Side-chain substitutions in a nanobody against a STAS domain-containing protein

The target was a STAS domain-containing protein from Pseudomonadota, possibly a single domain of it: MSQMTVEDANTWHLSGELTFATVSALFAELHQRAQQTWPQTIDLRDVTHTDSAGLALLIELRRQTQNSPLVFRNLPTQMMTLANVHSVQALLI

The starting nanobody, numbered sequentially along its chain, was: DVQLVESGGGLVQPGGSLRLSCAASESNFTSYNNAWYRQGPGEQRELVAVILASGTTIYADSVKGRFTISRDNAKNMVYLLMSNLRPEDTAVYYCNRLFFGPWGQGTQVTVSS

Co-folded model of the target and the binder:
Amino acid sequence: MSQMTVEDANTWHLSGELTFATVSALFAELHQRAQQTWPQTIDLRDVTHTDSAGLALLIELRRQTQNSPLVFRNLPTQMMTLANVHSVQALLI
Amino acid sequence: DVQLVESGGGLVQPGGSLRLSCAASESNFTSYNNAWYRQGPGEQRELVAVILASGTTIYADSVKGRFTISRDNAKNMVYLLMSNLRPEDTAVYYCNRLFFGPWGQGTQVTVSS
């Protein structure tokens, strides 16, 4: 299960699982809320589990916000390990 | 506006192989992150494999080691090579940009003895 909540105008929170099972629905929710404006920051402190699909989600969100790139805070250690294995750490920082 | 044509599906025995192809009318399709999805009977569409614009590939655990996503940027084509197929791989397979619609008709893969 995954969830997104709004902390304030500039920061959104993701929680729960970012996995192959959850990321397509989460992407649709994020896009729906971002219709006009993305936040500056997405905070991941409450993400409890991730796999490579969670990594792919963040990479695609960064690709879509190239002009004002999303900042990812509190990336789970599991996520950074996956990013290192795939040599894509720079796409998240 | 974008047309997507998946092809290469068919009936194959367990342990067999197939190569799926994806053509898109959008001329820069392979400059995006691309993905293959599948939808089995009575199931939700699930993400199977991703190829990033950088060329990095990412796979669902259920297919890792058996499936290979690849891309030919000059031909604007995305591929899925499926090896050691199992009955549970039976599904309609779809390609697209990662997380985007619209969807093509897909290509049916049936793995059956």

All structures and changes in binding described here were predicted by computation, and none was measured.

The first variant, T57V+F99V+F100N, greatly reduced predicted binding and gave no reliable complex. In the starting design, CDR3 residue F99 lay against target V23, S24, F27, L57 and E60, and F100 against target F27 and Q64, while T57 in CDR2 only grazed target H86. Removing both rings probably left this partly hydrophobic surface poorly covered, although the substitutions were not separated.

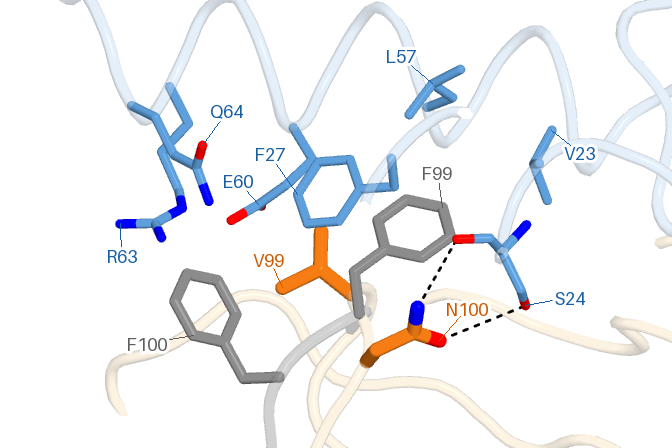
F99V and F100N near target V23, F27, L57 and Q64, with old side chains in gray, new ones in orange and target residues in blue. These views use one predicted model apiece and draw its polar contacts as dashes; the description keeps to bonds found in a majority of the models.

With Y32F+N33L+F99Y, predicted binding also fell sharply, and no dependable pose emerged. In CDR1, Y32 had rested on target R63, and N33 had formed a hydrogen bond to target E60 that a leucine side chain cannot make. Tyrosine also added a hydroxyl at position 99, so any of the changes could have contributed.

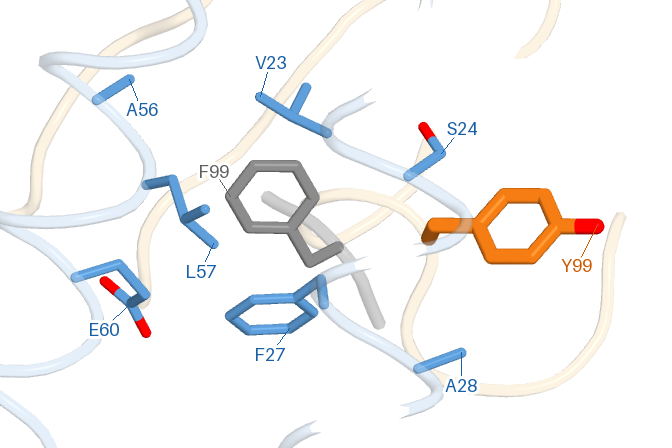
F99Y beside target V23, S24, F27 and L57.

Y32F+N33W+F99Y likewise caused a large reduction in predicted binding, with no credible complex. Tryptophan at position 33 served no better than leucine, but the shared substitutions prevented a conclusion about N33 alone.

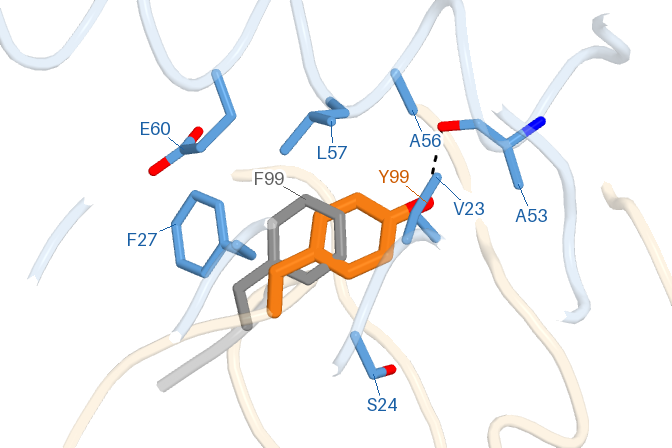
F99Y with target F27, A53, A56 and E60.

Predicted binding was much reduced by L52Q+L98G+F100I, and the nanobody could not be placed with confidence. L52 in CDR2 had contacted target I59, and L98 in CDR3 target A56. A polar amide, a deleted side chain and the loss of the F100 ring may together have removed too much nonpolar contact.

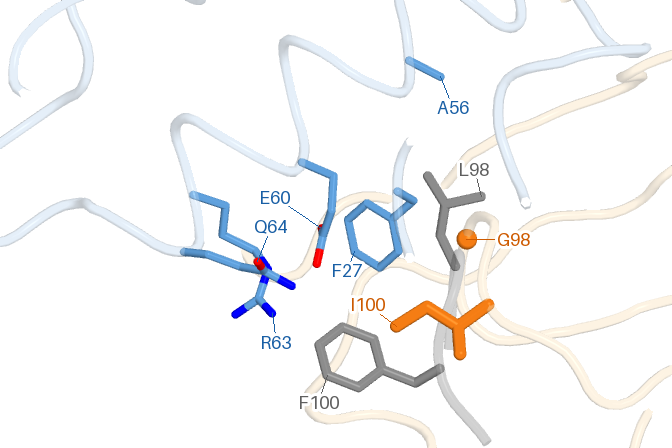
F100I and L98G near target F27, A56 and Q64.

F99W alone reduced predicted binding. The indole kept the partners of phenylalanine, reached target A56 and formed a hydrogen bond to target S24. Binder L47 also gained contact with target A53, and binder I58 with target H86. These additions did not explain the loss, though the larger ring may have fitted less comfortably.

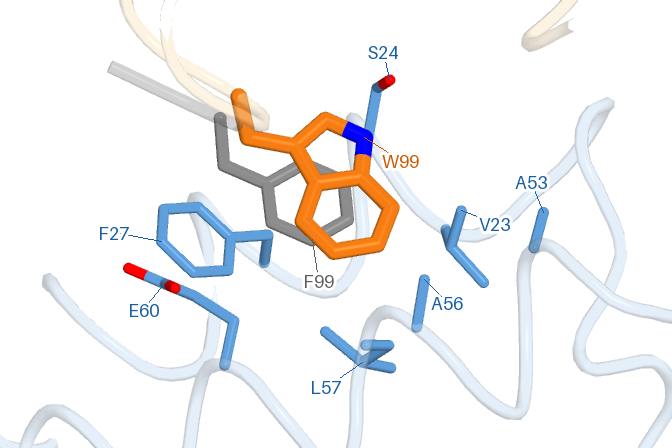
F99W among target V23, S24, F27, A56 and L57.

I58A, in CDR2, improved predicted binding and became the working design. Isoleucine had contacted target S52, whereas alanine met both S52 and F20. Binder V50 now reached target F20, and binder L52 reached target A56, suggesting that removal of the branched side chain let the neighbouring residues settle closer.

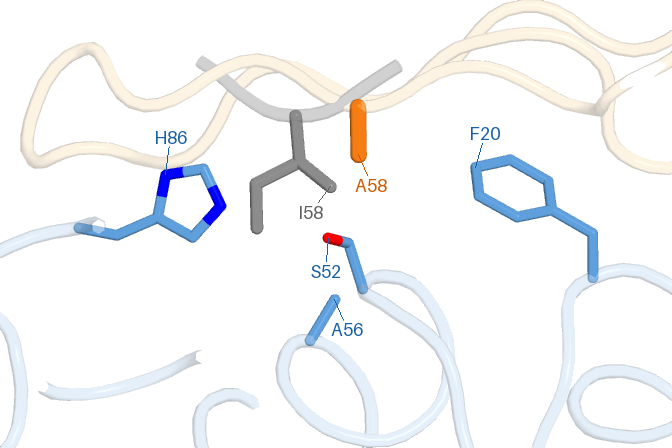
I58A with target F20, S52, A56 and H86.

Adding L52T to this design greatly reduced predicted binding. Leucine had covered target A56 and I59, but threonine held no consistent contact. It was probably too short and polar for this hydrophobic stretch of helix.

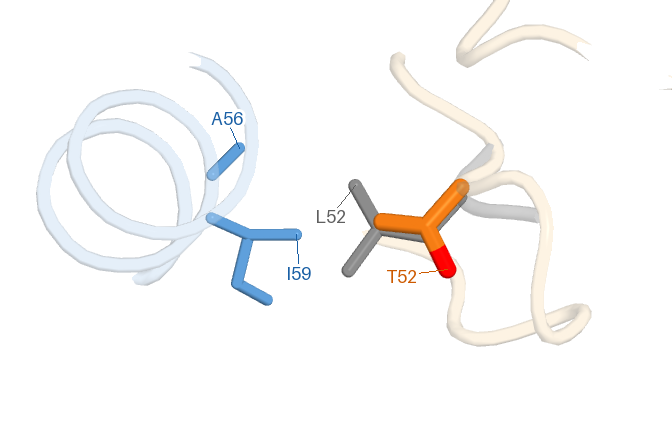
L52T opposite target A56 and I59.

A large fall in predicted binding followed Y32R+L52F+L98V. Binder R32 placed a positive charge near target R63, F52 left target I59 to lie on S52, L55, A56 and H86, and V98 stayed on target A56. Binder S54 and T56 gained hydrogen bonds to target H86, but the bond from N33 to target E60 was lost, as was the contact of F99 with target S24. Charge repulsion and altered packing were both plausible causes.

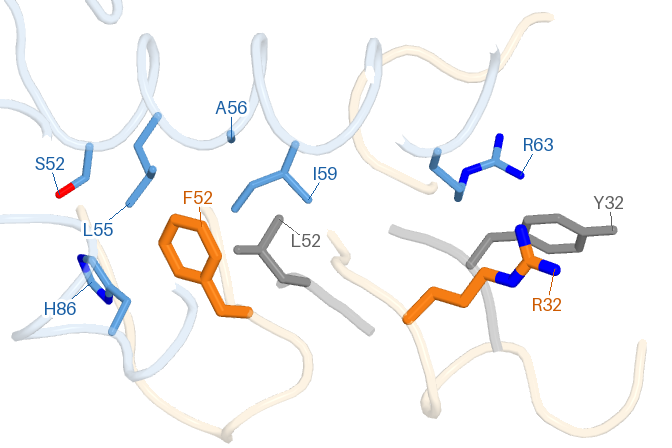
L52F and Y32R near target L55, A56, I59, R63 and H86.

F99G reduced predicted binding severely and left no trustworthy pose. Glycine has no side chain to cover target V23, F27 and L57, and may also have made CDR3 more flexible.

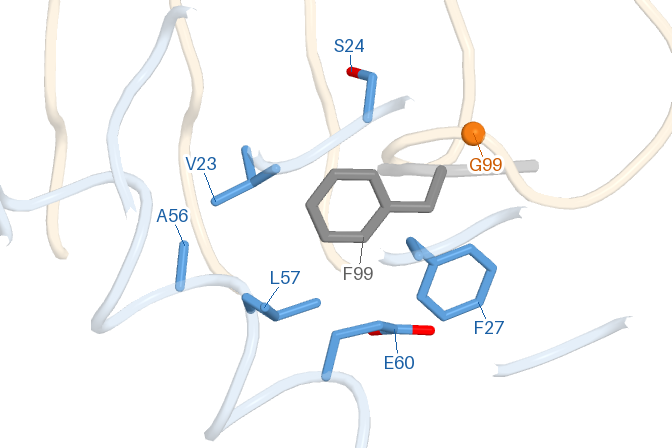
F99G laid onto the earlier design's pose, with target V23, F27 and L57.

For F99R, predicted binding was again far lower, without a reliable complex. Arginine might in principle have paired with target E60, but a flexible, charged side chain appeared to be a poor replacement for a ring among hydrophobic neighbours.

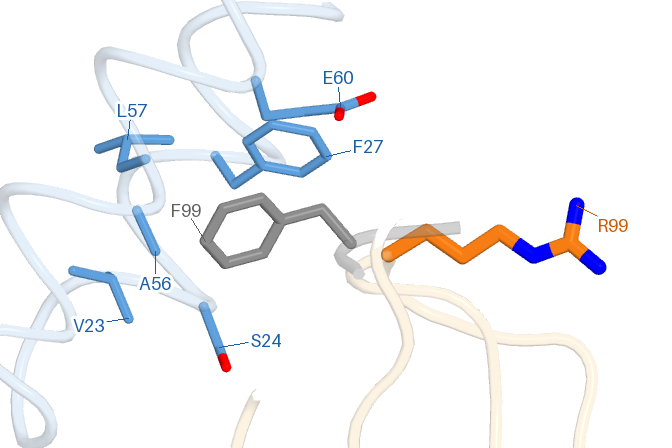
F99R near target V23, F27, L57 and E60.

Predicted binding improved with A58F, which was carried forward as the working design. The ring kept target F20 and S52 and extended to L55, A56 and H86. This apparently outweighed the lost contacts of binder V50, L52 and T56 with target F20, A56 and H86, respectively. Since both alanine and phenylalanine outperformed isoleucine, shape seemed to matter more here than size alone.

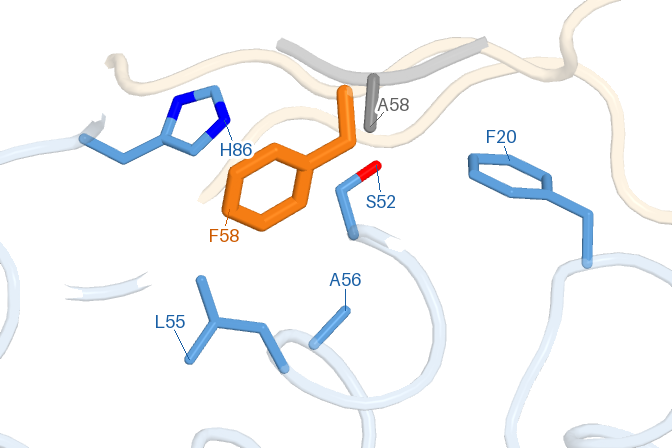
A58F among target F20, S52, L55, A56 and H86.

Y32G left predicted binding essentially unchanged and was not retained. The contact with target R63 disappeared, while binder T56 regained its packing on target H86. The tyrosine therefore seemed to contribute little that could not be made up elsewhere.

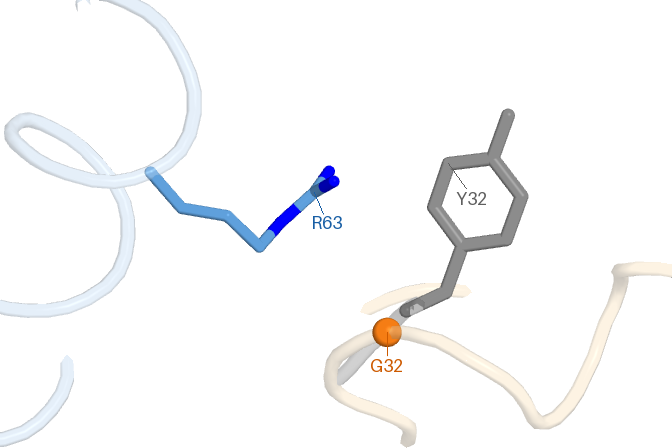
Y32G beside target R63.

The CDR2 combination S54I+T56V+T57R improved predicted binding and became the working design. S54 had made no consistent contact, whereas I54 brushed target V88 and L91. V56 packed against target H86, which threonine had only skimmed, and R57 remained as marginal to H86 as its predecessor. More nonpolar surface at this edge may have helped, but no single substitution could be credited.

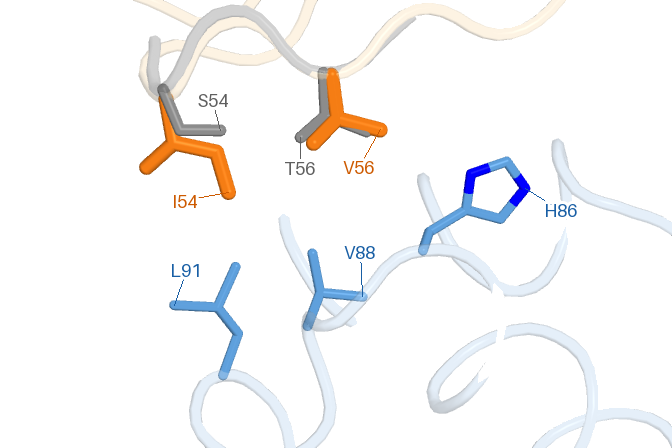
T56V and S54I near target H86, V88 and L91.

Y59F+F99G+F100L reduced predicted binding. Position 59 remained on the fringe of target F20 and S52. G99 gave up the packing of the ring and made a backbone hydrogen bond to target H31, while L100 only grazed target H31 and Q64. Binder L98 reached target F27 and binder V50 target A56, but binder R97 came near the like charge of target R63. The repacking may explain why the loss was milder than with F99G alone, although the background also differed.

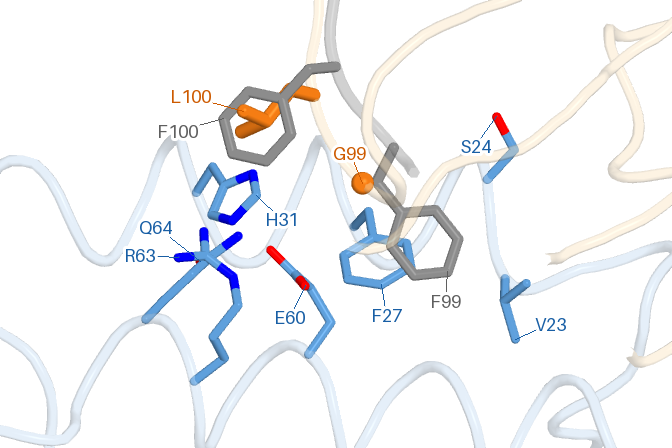
F99G and F100L near target F27, H31, E60 and Q64.

Predicted binding was lower with V56Y. Tyrosine left target H86 for S87 and V88, forming a hydrogen bond to the S87 backbone. Binder F58 lost target L55, and binder R97 approached target R63, suggesting that the bulky ring disturbed packing beyond its own site.

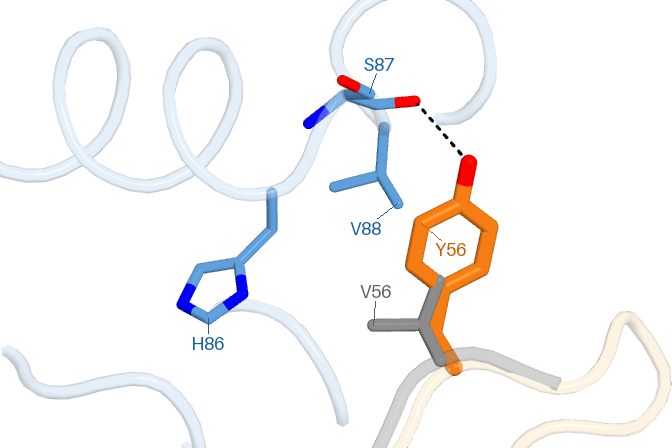
V56Y with target H86, S87 and V88.

R57Y+F58N+F99Y brought a steep reduction in predicted binding and no credible pose. R57 had been peripheral, but asparagine removed the ring spanning target F20, L55 and H86, and tyrosine added polarity near target V23, F27 and L57. Every variant containing F99Y had fared this way, though it was never tested alone.

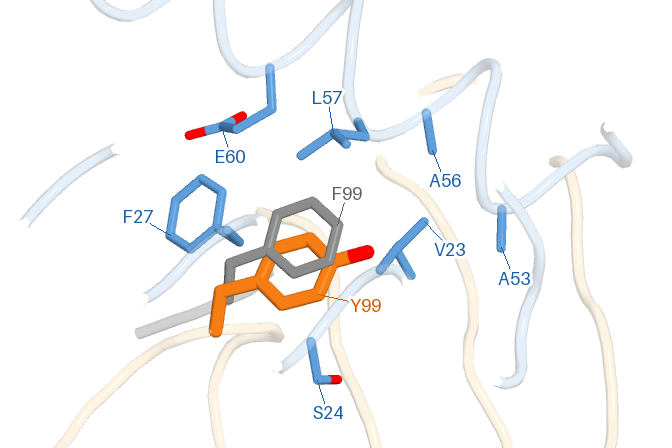
F99Y with target V23, F27, A56 and L57.

L98I made no appreciable difference to predicted binding and was set aside. The side chain exchanged target A56 for E60, and binder R97 again lay near target R63. Either isomer seemed acceptable, and the proximity of the two arginines did not necessarily bring a net penalty.

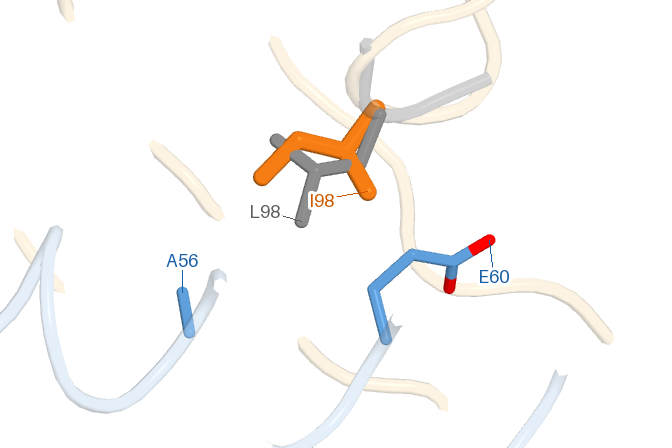
L98I near target A56 and E60.

With T30G+V56T+R57P, predicted binding was also about the same, and the working design stood. Position 30 in CDR1 made no lasting contact before or after, T56 packed on target H86 as valine had, and P57 only skimmed it. This suggested that neither V56 nor R57 was essential to the earlier gain, pointing tentatively to I54.

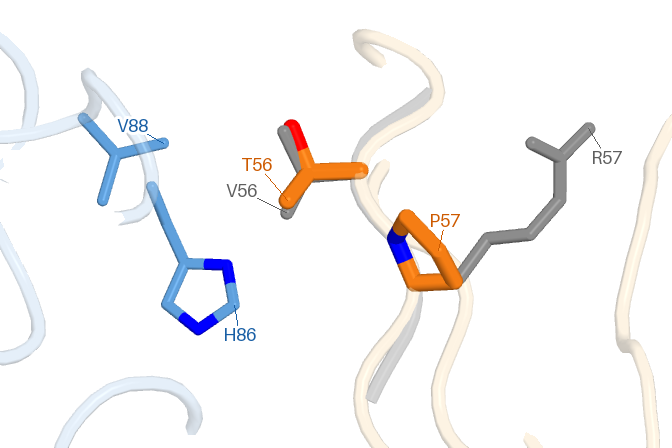
V56T and R57P beside target H86 and V88.

F100Y left predicted binding effectively unchanged and was not adopted. Phenylalanine had lain against target F27 and Q64, whereas tyrosine kept no persistent contact. The contacts did not explain this tolerance, which suggested that position 100 mattered less than position 99.

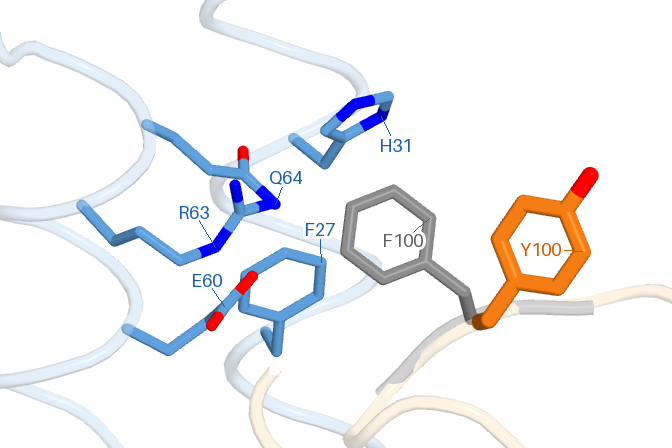
F100Y near target F27, H31 and Q64.

The best design overall carried S54I+T56V+T57R+I58F relative to the start. Its predicted binding was greatly improved, and its interface was modelled with confidence.

Its sequence was: DVQLVESGGGLVQPGGSLRLSCAASESNFTSYNNAWYRQGPGEQRELVAVILAIGVRFYADSVKGRFTISRDNAKNMVYLLMSNLRPEDTAVYYCNRLFFGPWGQGTQVTVSS

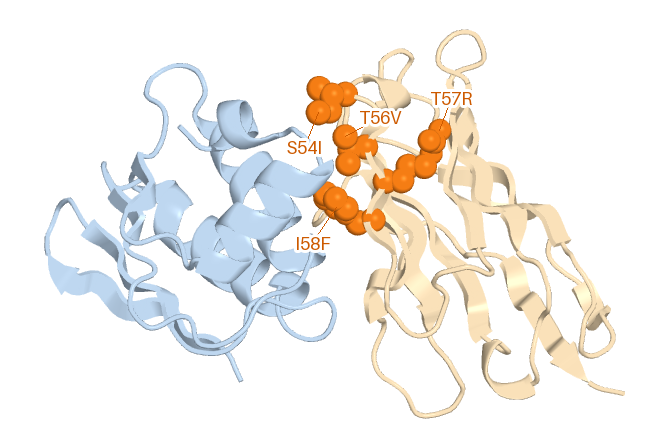
The final complex, with the target in pale blue, the nanobody in pale orange and side chains that differ from the start as orange spheres.

Overall, the predictions favored hydrophobic side chains of particular shapes against the target helices. Binder position 99 was best served by phenylalanine against target V23, F27 and L57, position 58 by phenylalanine across target F20, S52, L55, A56 and H86, and position 52 by leucine on target I59. Leucine or isoleucine suited position 98, a compact valine or threonine suited position 56 beside target H86, and a nonpolar residue at position 54 may have helped. The hydrogen bond from binder N33 to target E60 and the contacts of framework L47 and A60 with target F20 persisted, though their contributions were not isolated. Binder positions 30, 32, 57 and 100 tolerated some change. The predictions argued against glycine, arginine or tryptophan at position 99, a short polar residue at 52 and a bulky ring at 56, and less firmly against tyrosine at 99 or a positive charge at 32, next to target R63.